# Side-chain replacements in an antibody against an anti-sigma factor antagonist

The target was an anti-sigma factor antagonist from Bacillales, possibly a single domain of it: MADINQIDDIVVVTLAGELDNLQANRIRSTISSSIFTGKVRGIIWDLSRLGFMDSAGIGLILGRMRDLAPYNGETFIINPSPTMEKIFNFSGLGSNIRHGSVESVIGEIGGVLYEK

The starting antibody Fv, numbered sequentially along each chain, was: VH: DVQLQESGPSLVKPSQTLSLTCSVTGDSITDDIWSWIRKFPGNRLEYMGYVFDERFIGYNPSLKSRISITRDTSKNQYYLDLNSVTTEDTATYYCANGGLAYWGQGTLVTVSA VL: DIVLTQSPATLSVTPGNSVSLSCRASQSVSNYLHWYQQKSHESPRLLIKYATTLESGIPSRFSGSGSGTDFTLSINSVETEDFGMYFCQQNAGGSITFGGGTKLEIK

The two are predicted to dock like this:
């Protein structure tokens, strides 16, 4: 299951259960469209309810990071399982991991604390 | 302490399959990523690929048609199979963990007629 | 593939002097750049991870700096046990590659 919400200029992707190919394609299409408007400065991948993500799922995240690069956008992955954390570290995403709330991570995007 | 040790043949003929074993002691292989790397004559290092489990395996694109990496958690071992070898596959082969912090001692494999 | 270019290929130094080794990436690797030492007949040994973090058990005379595409390994006051090969390695973007190495030898 996947929910995609945009809060101002930040896209929050919430994943739960398992990610199948249909869900992955929908996520890719939706997020790419948002990025190419030029109005997205960050993506937060909320993995709090996700048990596992295979290499195709890792590719989904890496691909969106590449899409964001021309816009200097930031990517964060929150609350991965211990198993997924090892895989993210291996995949060059270790510095993108956070443990905490979506609100606290929004505050890190652009180096600005959000008070509202 | 985590220790890794490579084993297998030191000489393989062209067109055969090179098969190596990495034996891991001091920790279980079940919940980590395990790698194969090789060092050619002339000190060039090449990352060959990794295995976590059947859902998360990756290979260097230059080797993808010839390489297979598998594991056996009951033996705490993982394996490299490299098919259709040529003399250009002569190298020292290393096993290592995913973070490349723990390495085996390496095993020289020569491919020669 | 991301190409890592190390320079110089060989660096001769008298023990007690300090040296810097360069690693340049063909595209940004952020801080996903790591440094290894390999002495003759030994396996590679991790020195620096994530560009600047000293691995546990590594002498403090080793340090790393840089981000993006330009990285430096510095050895302050080289000791006789420091001679050997040095490699950089990146794991950015789902790929892993090594640099060609720098040989550190006694002058």
């Amino acid at each position: 299951m996947a929910d995609i919400n945009q809060i101002d200029d930040i896209v929050v992707v919430t994943l739960a259960g398992e990610l199948d190919n249909l869900q992955a394609n929908r996520i890719r299409s939706t997020i790419s469209s948002s990025i190419f408007t030029g109005k997205v400065r960050g993506i937060i991948w909320d993995l709090s309810r996700l048990g596992f993500m295979d290499s195709a799922g890792i590719g989904l995240i890496l691909g969106r990071m590449r899409d964001l690069a021309p816009y200097n956008g930031e990517t964060f992955i929150i609350n991965p399982s211990p198993t997924m954390e090892k895989i993210f570290n291996f995949s060059g995403l270790g510095s993108n991991i956070r443990h905490g709330s979506v609100e606290s991570v929004i505050g890190e995007i652009g180096g600005v604390l959000y008070e509202k | 302490d985590v220790q890794l040790q490579e084993s297998g043949p030191s000489l393989v003929k062209p067109s055969q399959t090179l098969s190596l074993t990495c034996s891991v002691t001091g920790d279980s292989i079940t919940d980590d990523i395990w790698s194969w790397i090789r060092k050619f004559p002339g000190n060039r290092l090449e990352y060959m690929g990794y295995v976590f489990d059947e859902r998360f395996i990756g290979y260097n694109p230059s080797l993808k048609s010839r390489i297979s990496i598998t594991r056996d958690t009951s033996k705490n071992q993982y394996y490299l199979d490299l098919n259709s070898v040529t003399t250009e596959d002569t190298a020292t082969y290393y096993c290592a963990n995913g973070g490349l912090a723990y390495w085996g001692q390496g095993t020289l494999v020569t491919v020669s007629a | 593939d991301i190409v890592l270019t190390q320079s110089p290929a060989t660096l001769s130094v008298t023990p007690g002097n300090s040296v810097s080794l360069s690693c340049r990436a063909s595209q940004s690797v952020s801080n996903y750049l790591h440094w290894y030492q390999q002495k003759s007949h030994e396996s590679p040994r991790l020195l620096i991870k994530y560009a600047t973090t000293l691995e546990s058990g590594i002498p403090s005379r080793f340090s790393g700096s840089g981000s993006g595409t330009d990285f430096t390994l510095s050895i302050n006051s080289v000791e006789t046990e420091d001679f050997g090969m040095y490699f950089c390695q990146q794991n950015a973007g789902g790929s892993i590659t090594f640099g060609g190495g720098t040989k550190l030898e006694i002058k």

All structures and changes in binding described here were predicted, not measured.

Variant 1. The starting design was the first reference. Y50V replaced a heavy-chain tyrosine that rested against the target's F90. The modelled interaction got weaker. Valine still reached F90, but heavy-chain F52 lost the target's I87. A small branched side chain probably covered F90 less well than a ring.

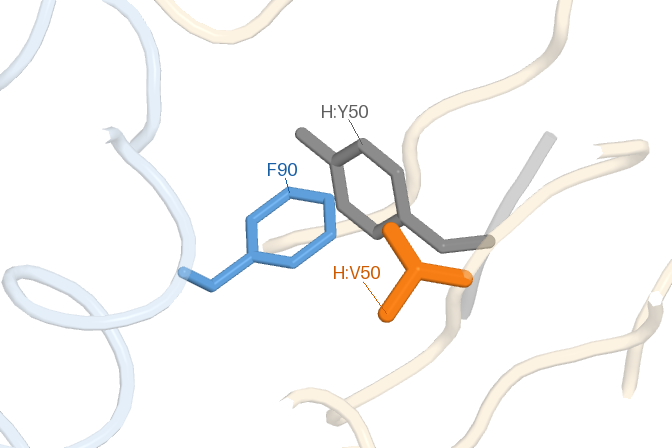
Heavy-chain Y50V beside target F90, with the old side chain gray, the new one orange and target residues blue. Only one of the repeated predictions is pictured each time, with dashes for its possible hydrogen bonds; some don't hold up in repeat predictions, and the text doesn't count them.

Variant 2. Heavy-chain R55, which lay against the target's F52, underwent the replacement R55E. This was computed to be unfavorable. The glutamate no longer packed on that ring and sat near the target's D54, where the like charges probably repelled.

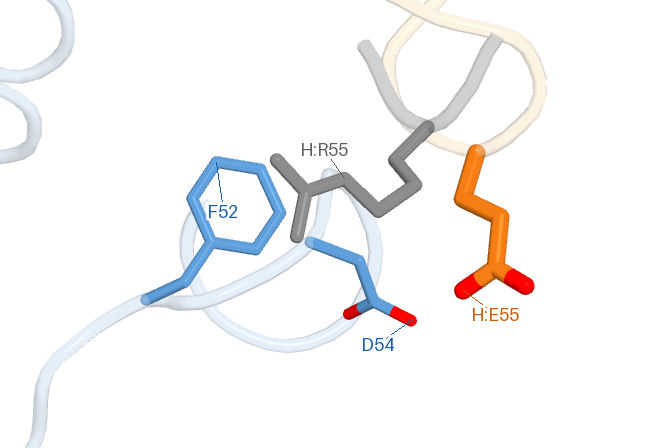
Heavy-chain R55E with target F52 and D54.

Variant 3. Light-chain Y32N replaced a tyrosine that hydrogen-bonded to the target's G92, S95 and N96. The modelled interaction got stronger, and this variant became the reference. Asparagine kept only the packing and backbone hydrogen bond at G92, while light-chain N91 gained a backbone-to-backbone bond there. The smaller residue may have let that target loop settle closer.

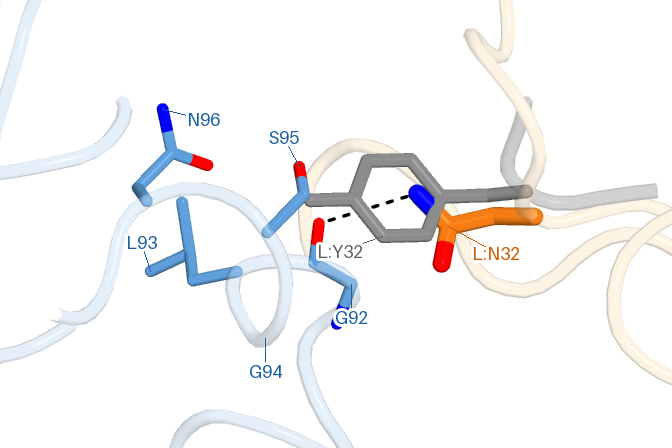
Light-chain Y32N with target G92, S95 and N96.

Variant 4. Heavy-chain I33V and Y50F were made together. I33 had touched the target's I87 and F90, and Y50 only F90. The pair was computed to be favorable and joined Y32N in the reference. Both new residues met F90, although valine lost I87 and the new light-chain N91 backbone bond disappeared. Dropping the tyrosine hydroxyl may have suited this nonpolar spot, but neither replacement could be credited alone.

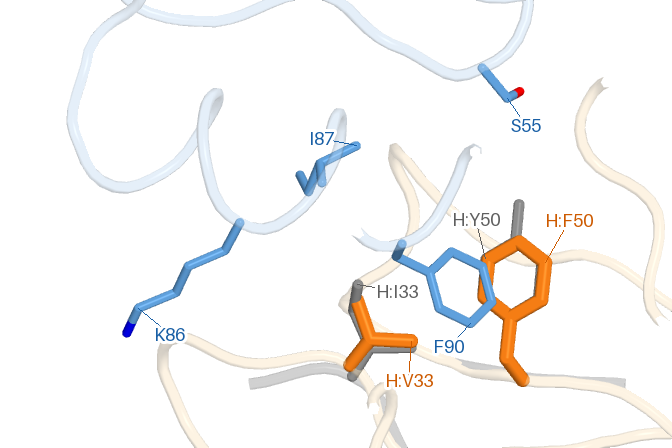
Heavy-chain I33V and Y50F with target I87 and F90.

Variant 5. Heavy-chain F56I was paired with light-chain N32E. F56 had spanned the target's S55, I58, I87 and F90, while N32 bonded to the backbone of target G92. The modelled interaction became much weaker. Isoleucine reached only the target's D54 and I58, and glutamate lost the hydrogen bond, plausibly because it lacks asparagine's amide donor. Either loss could have contributed.

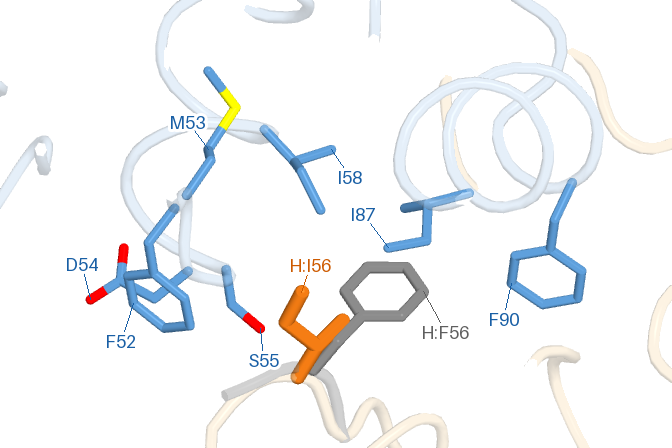
Heavy-chain F56I with target D54, S55, I58, I87 and F90.

Variant 6. Heavy-chain D53S and light-chain G93K changed two peripheral residues: D53 grazed the target's F52, and G93 its L62 and S91. The computed effect was strongly unfavorable. No reliable binding pose emerged, so contacts could not explain the result. Lysine near the target's R66 might have been repelled, or the aspartate might have supported its own loop.

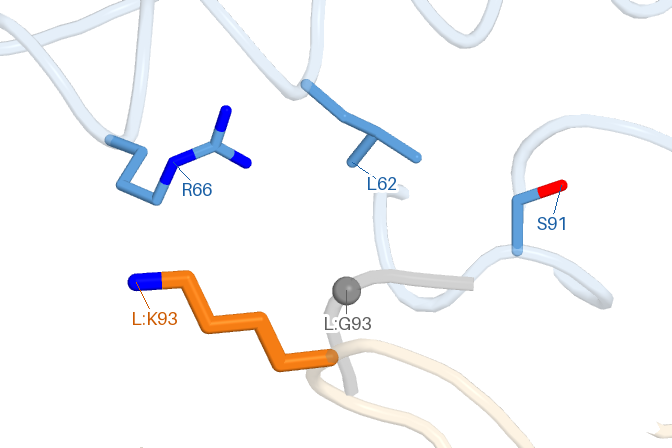
Light-chain G93K, laid onto the reference pose, with target L62, R66 and S91.

Variant 7. The heavy chain received F52L and G98Y. Its F52 had packed against the target's F52, T83 and I87, while G98 only brushed F90. A much weaker modelled interaction resulted. The complex could not be placed with confidence, leaving the cause open. Losing a ring at one site and crowding one into a glycine's space at the other were both plausible.

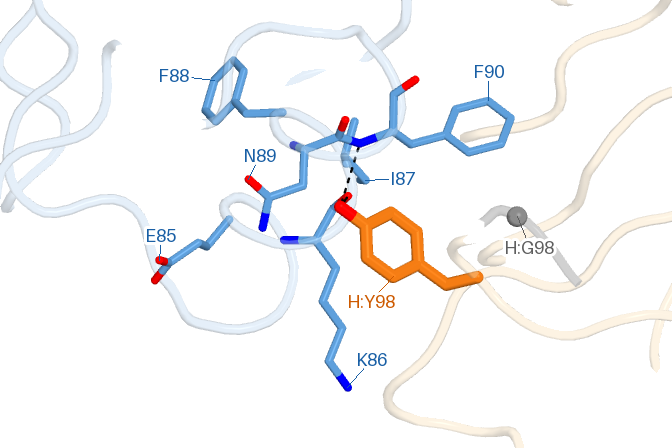
Heavy-chain G98Y with target I87, N89 and F90.

Variant 8. Heavy-chain F52Y and F56W enlarged two rings, the first lying on the target's F52, T83 and I87, the second on S55, I58, I87 and F90. The modelled interaction weakened. Tyrosine kept only I87, and tryptophan lost F90. Backbone bonds to the target's S55 and S91 also vanished, though new polar contacts formed at K86 and N89. The extra bulk may have shifted the fit.

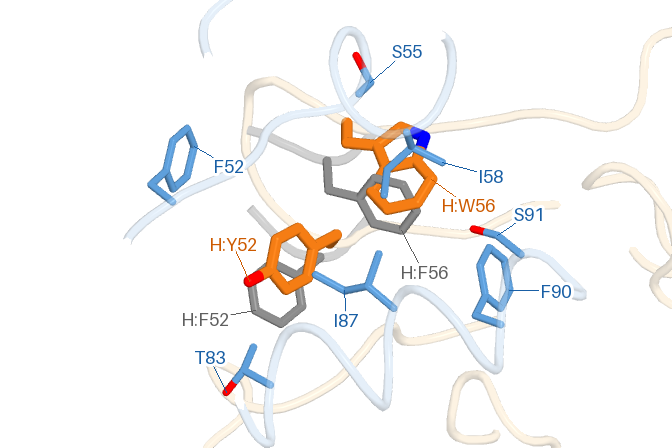
Heavy-chain F52Y and F56W with target F52, S55, I58, T83, I87 and F90.

Variant 9. Heavy-chain F56M, on its own, replaced the ring that touched the target's S55, I58, I87 and F90. The change was computed to be unfavorable. Methionine met only D54 and I87 on the target, and heavy-chain R55 traded its backbone bond with target S55 for a salt bridge to E18. In this setting, the flexible side chain apparently covered the patch less well.

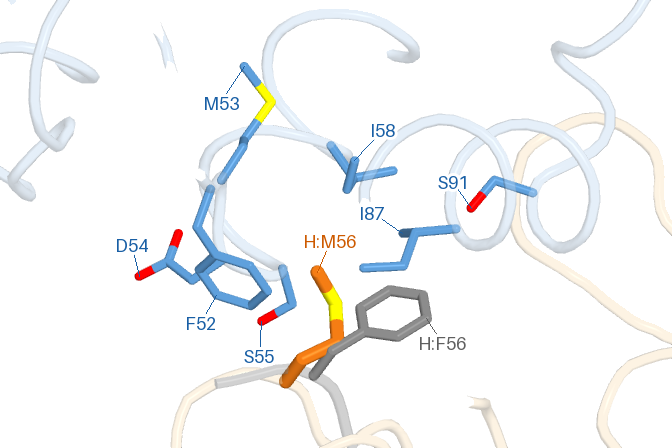
Heavy-chain F56M with target D54, S55, I58 and I87.

Variant 10. Heavy-chain R55K replaced the arginine that leaned on the target's F52 and bonded backbone to backbone with S55. The modelled interaction got weaker. Lysine only skimmed the target's E18, F52, D54 and S55. Positive charge alone seemed insufficient, perhaps because arginine's flat guanidinium group lies better against a ring.

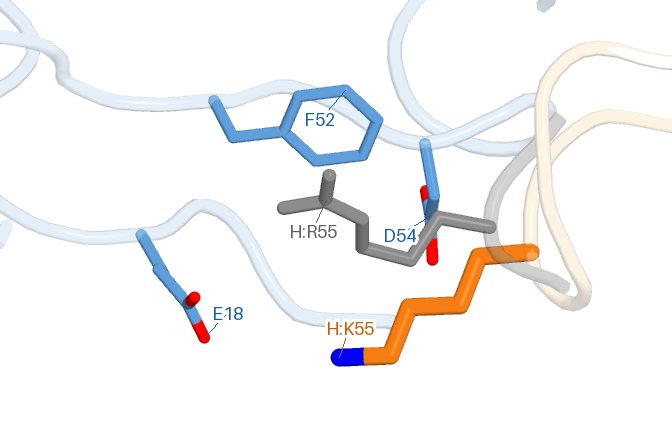
Heavy-chain R55K with target E18, F52 and D54.

Variant 11. The light chain received G93Q and G94D. G93 had lightly touched the target's L62 and S91, and G94 had formed a backbone bond with S91. The modelled interaction was essentially unchanged, and the reference was kept. Glutamine made only glancing contacts, while aspartate lost the S91 bond and pressed on L62. Light-chain N91 regained its backbone bond to target G92, so gains and losses may have cancelled.

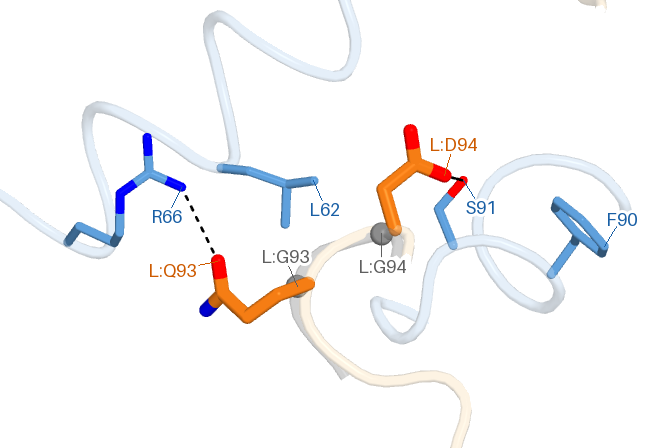
Light-chain G93Q and G94D with target L62, R66 and S91.

Variant 12. Heavy-chain S35I replaced a serine just within reach of the target's F90. The computed effect was unfavorable. Isoleucine did pack against F90, and other contacts appeared, but heavy-chain R55 lost its backbone bond to target S55. The added bulk may have displaced the target instead of simply filling a gap.

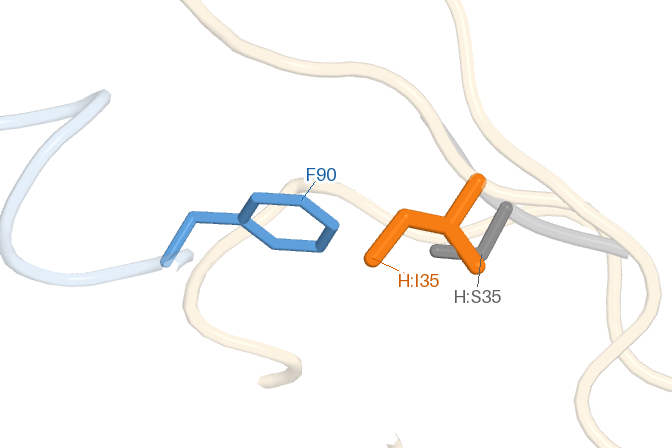
Heavy-chain S35I with target F90.

Variant 13. Heavy-chain V33I was combined with light-chain G93M. V33 had touched the target's F90, and G93 had skirted L62 and S91. The modelled interaction grew stronger, and both replacements entered the reference. The restored isoleucine recovered target I87, methionine lay across L62, M65 and R66, and light-chain N91 again made its backbone bond with G92. Broader nonpolar packing probably helped, although the two contributions were not separated.

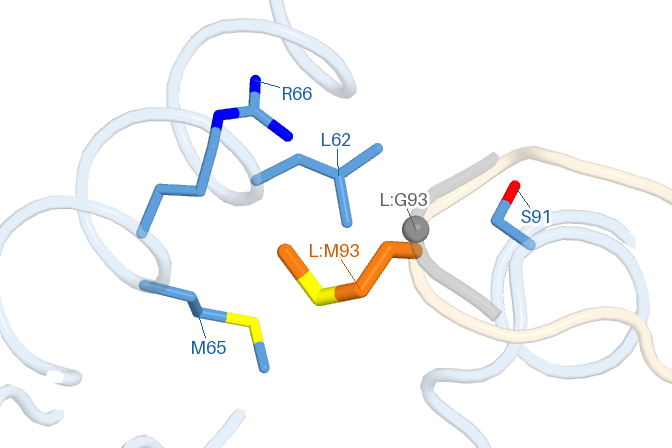
Light-chain G93M with target L62, M65 and R66.

Variant 14. Heavy-chain F50Y accompanied light-chain N91H. F50 had rested on the target's F90, and N91 had hydrogen-bonded to the backbone at N89, F90 and G92. The pair was computed to be highly unfavorable. Tyrosine kept F90, but histidine lost the N89 bond, and the heavy chain lost contacts from D31 to target T83 and between the two F52 rings. The returning hydroxyl, the bulkier histidine or both may have disturbed the fit.

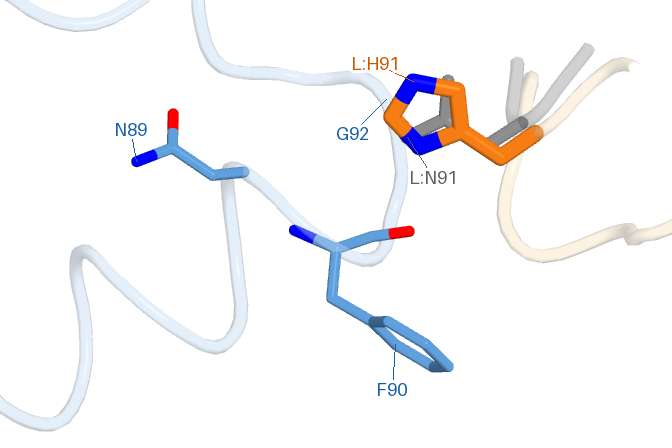
Light-chain N91H with target N89, F90 and G92.

Variant 15. Heavy-chain I33T and R55G shortened two residues, the first touching the target's I87 and F90, the second its F52 and S55. The modelled interaction got far weaker. Threonine kept only F90, glycine held no lasting contact, and heavy-chain F56 slipped off F90. Thinner packing at both sites was a likely cause.

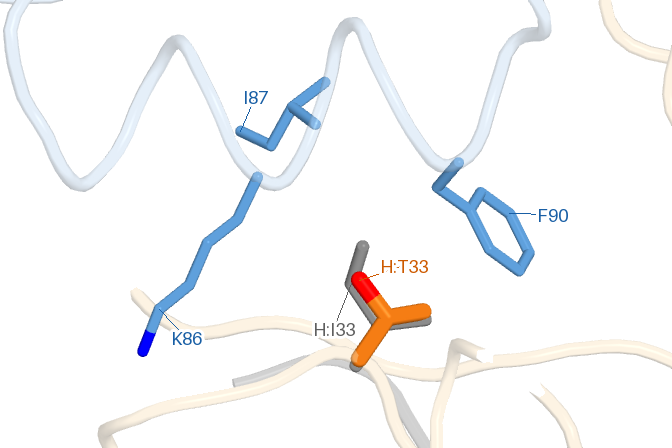
Heavy-chain I33T with target K86, I87 and F90.

Variant 16. Heavy-chain F56M was tried in the updated reference, where the ring touched the target's S55, I87 and F90. This time the computed effect was roughly neutral, and phenylalanine was retained. Methionine again missed F90 but reached D54, S55, I58 and I87, while heavy-chain I57 gained a backbone hydrogen bond to target S55. These contacts may have compensated, suggesting that a replacement's cost depends on the rest of the design.

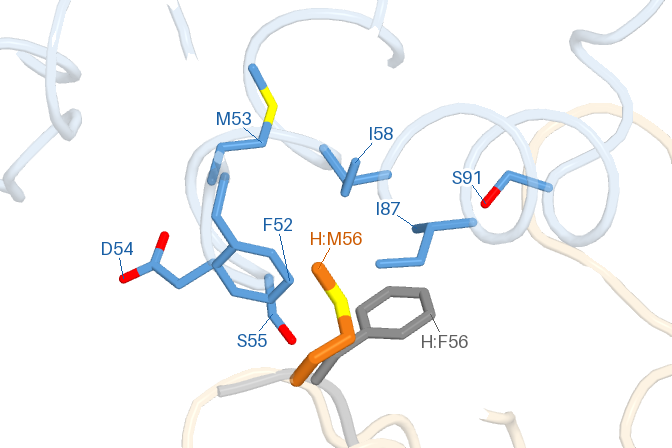
Heavy-chain F56M with target D54, S55, I58 and I87.

Variant 17. Heavy-chain I33M replaced the isoleucine lying against the target's I87 and F90. The modelled interaction stayed about level, so the reference stood. Methionine kept both contacts and added K86, but heavy-chain F52 lost target I87 and heavy-chain D31 no longer packed on T83. The longer side chain seemed to redistribute contact without improving it.

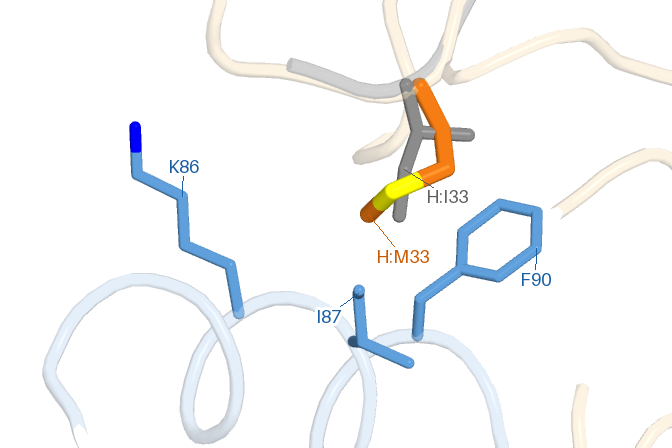
Heavy-chain I33M with target K86, I87 and F90.

The best design was variant 13, which differed from the start by heavy-chain Y50F and light-chain Y32N and G93M. Its interface was modelled with confidence, and its predicted interaction was far stronger than the starting design's.

Its sequence was: VH: DVQLQESGPSLVKPSQTLSLTCSVTGDSITDDIWSWIRKFPGNRLEYMGFVFDERFIGYNPSLKSRISITRDTSKNQYYLDLNSVTTEDTATYYCANGGLAYWGQGTLVTVSA VL: DIVLTQSPATLSVTPGNSVSLSCRASQSVSNNLHWYQQKSHESPRLLIKYATTLESGIPSRFSGSGSGTDFTLSINSVETEDFGMYFCQQNAMGSITFGGGTKLEIK

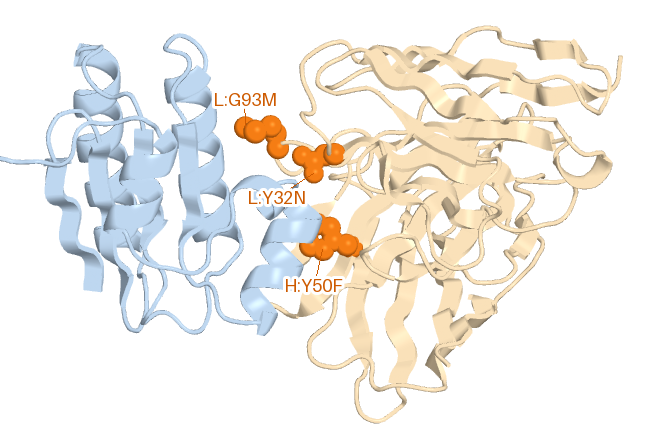
The final complex, with the target pale blue, the antibody pale orange and side chains that differ from the start as orange spheres.

The predictions favored a close nonpolar fit around the target's I87 and F90, supplied by heavy-chain I33, F50, F52 and F56 and light-chain I96. Phenylalanine suited the three aromatic positions, although methionine could match it at heavy-chain 56 in one setting and also matched isoleucine at 33. Heavy-chain 55 did best as arginine against the target's F52, and heavy-chain D31 held T83 and K86. On the light chain, the predictions favored compact asparagines at 32 and 91 bonding to the target backbone at N89, F90 and G92, with G94 bonding to S91. The best design also placed a long nonpolar side chain, light-chain M93, over the target's L62, M65 and R66.

The predictions argued against valine at heavy-chain 50, isoleucine at heavy-chain 35, and lysine or glutamate at heavy-chain 55, the latter lying near the target's D54. Larger rings at heavy-chain 52 and 56, tyrosine at heavy-chain 98, and glutamate at 32, histidine at 91 or lysine at 93 of the light chain also warranted caution, though each was tested only alongside another replacement.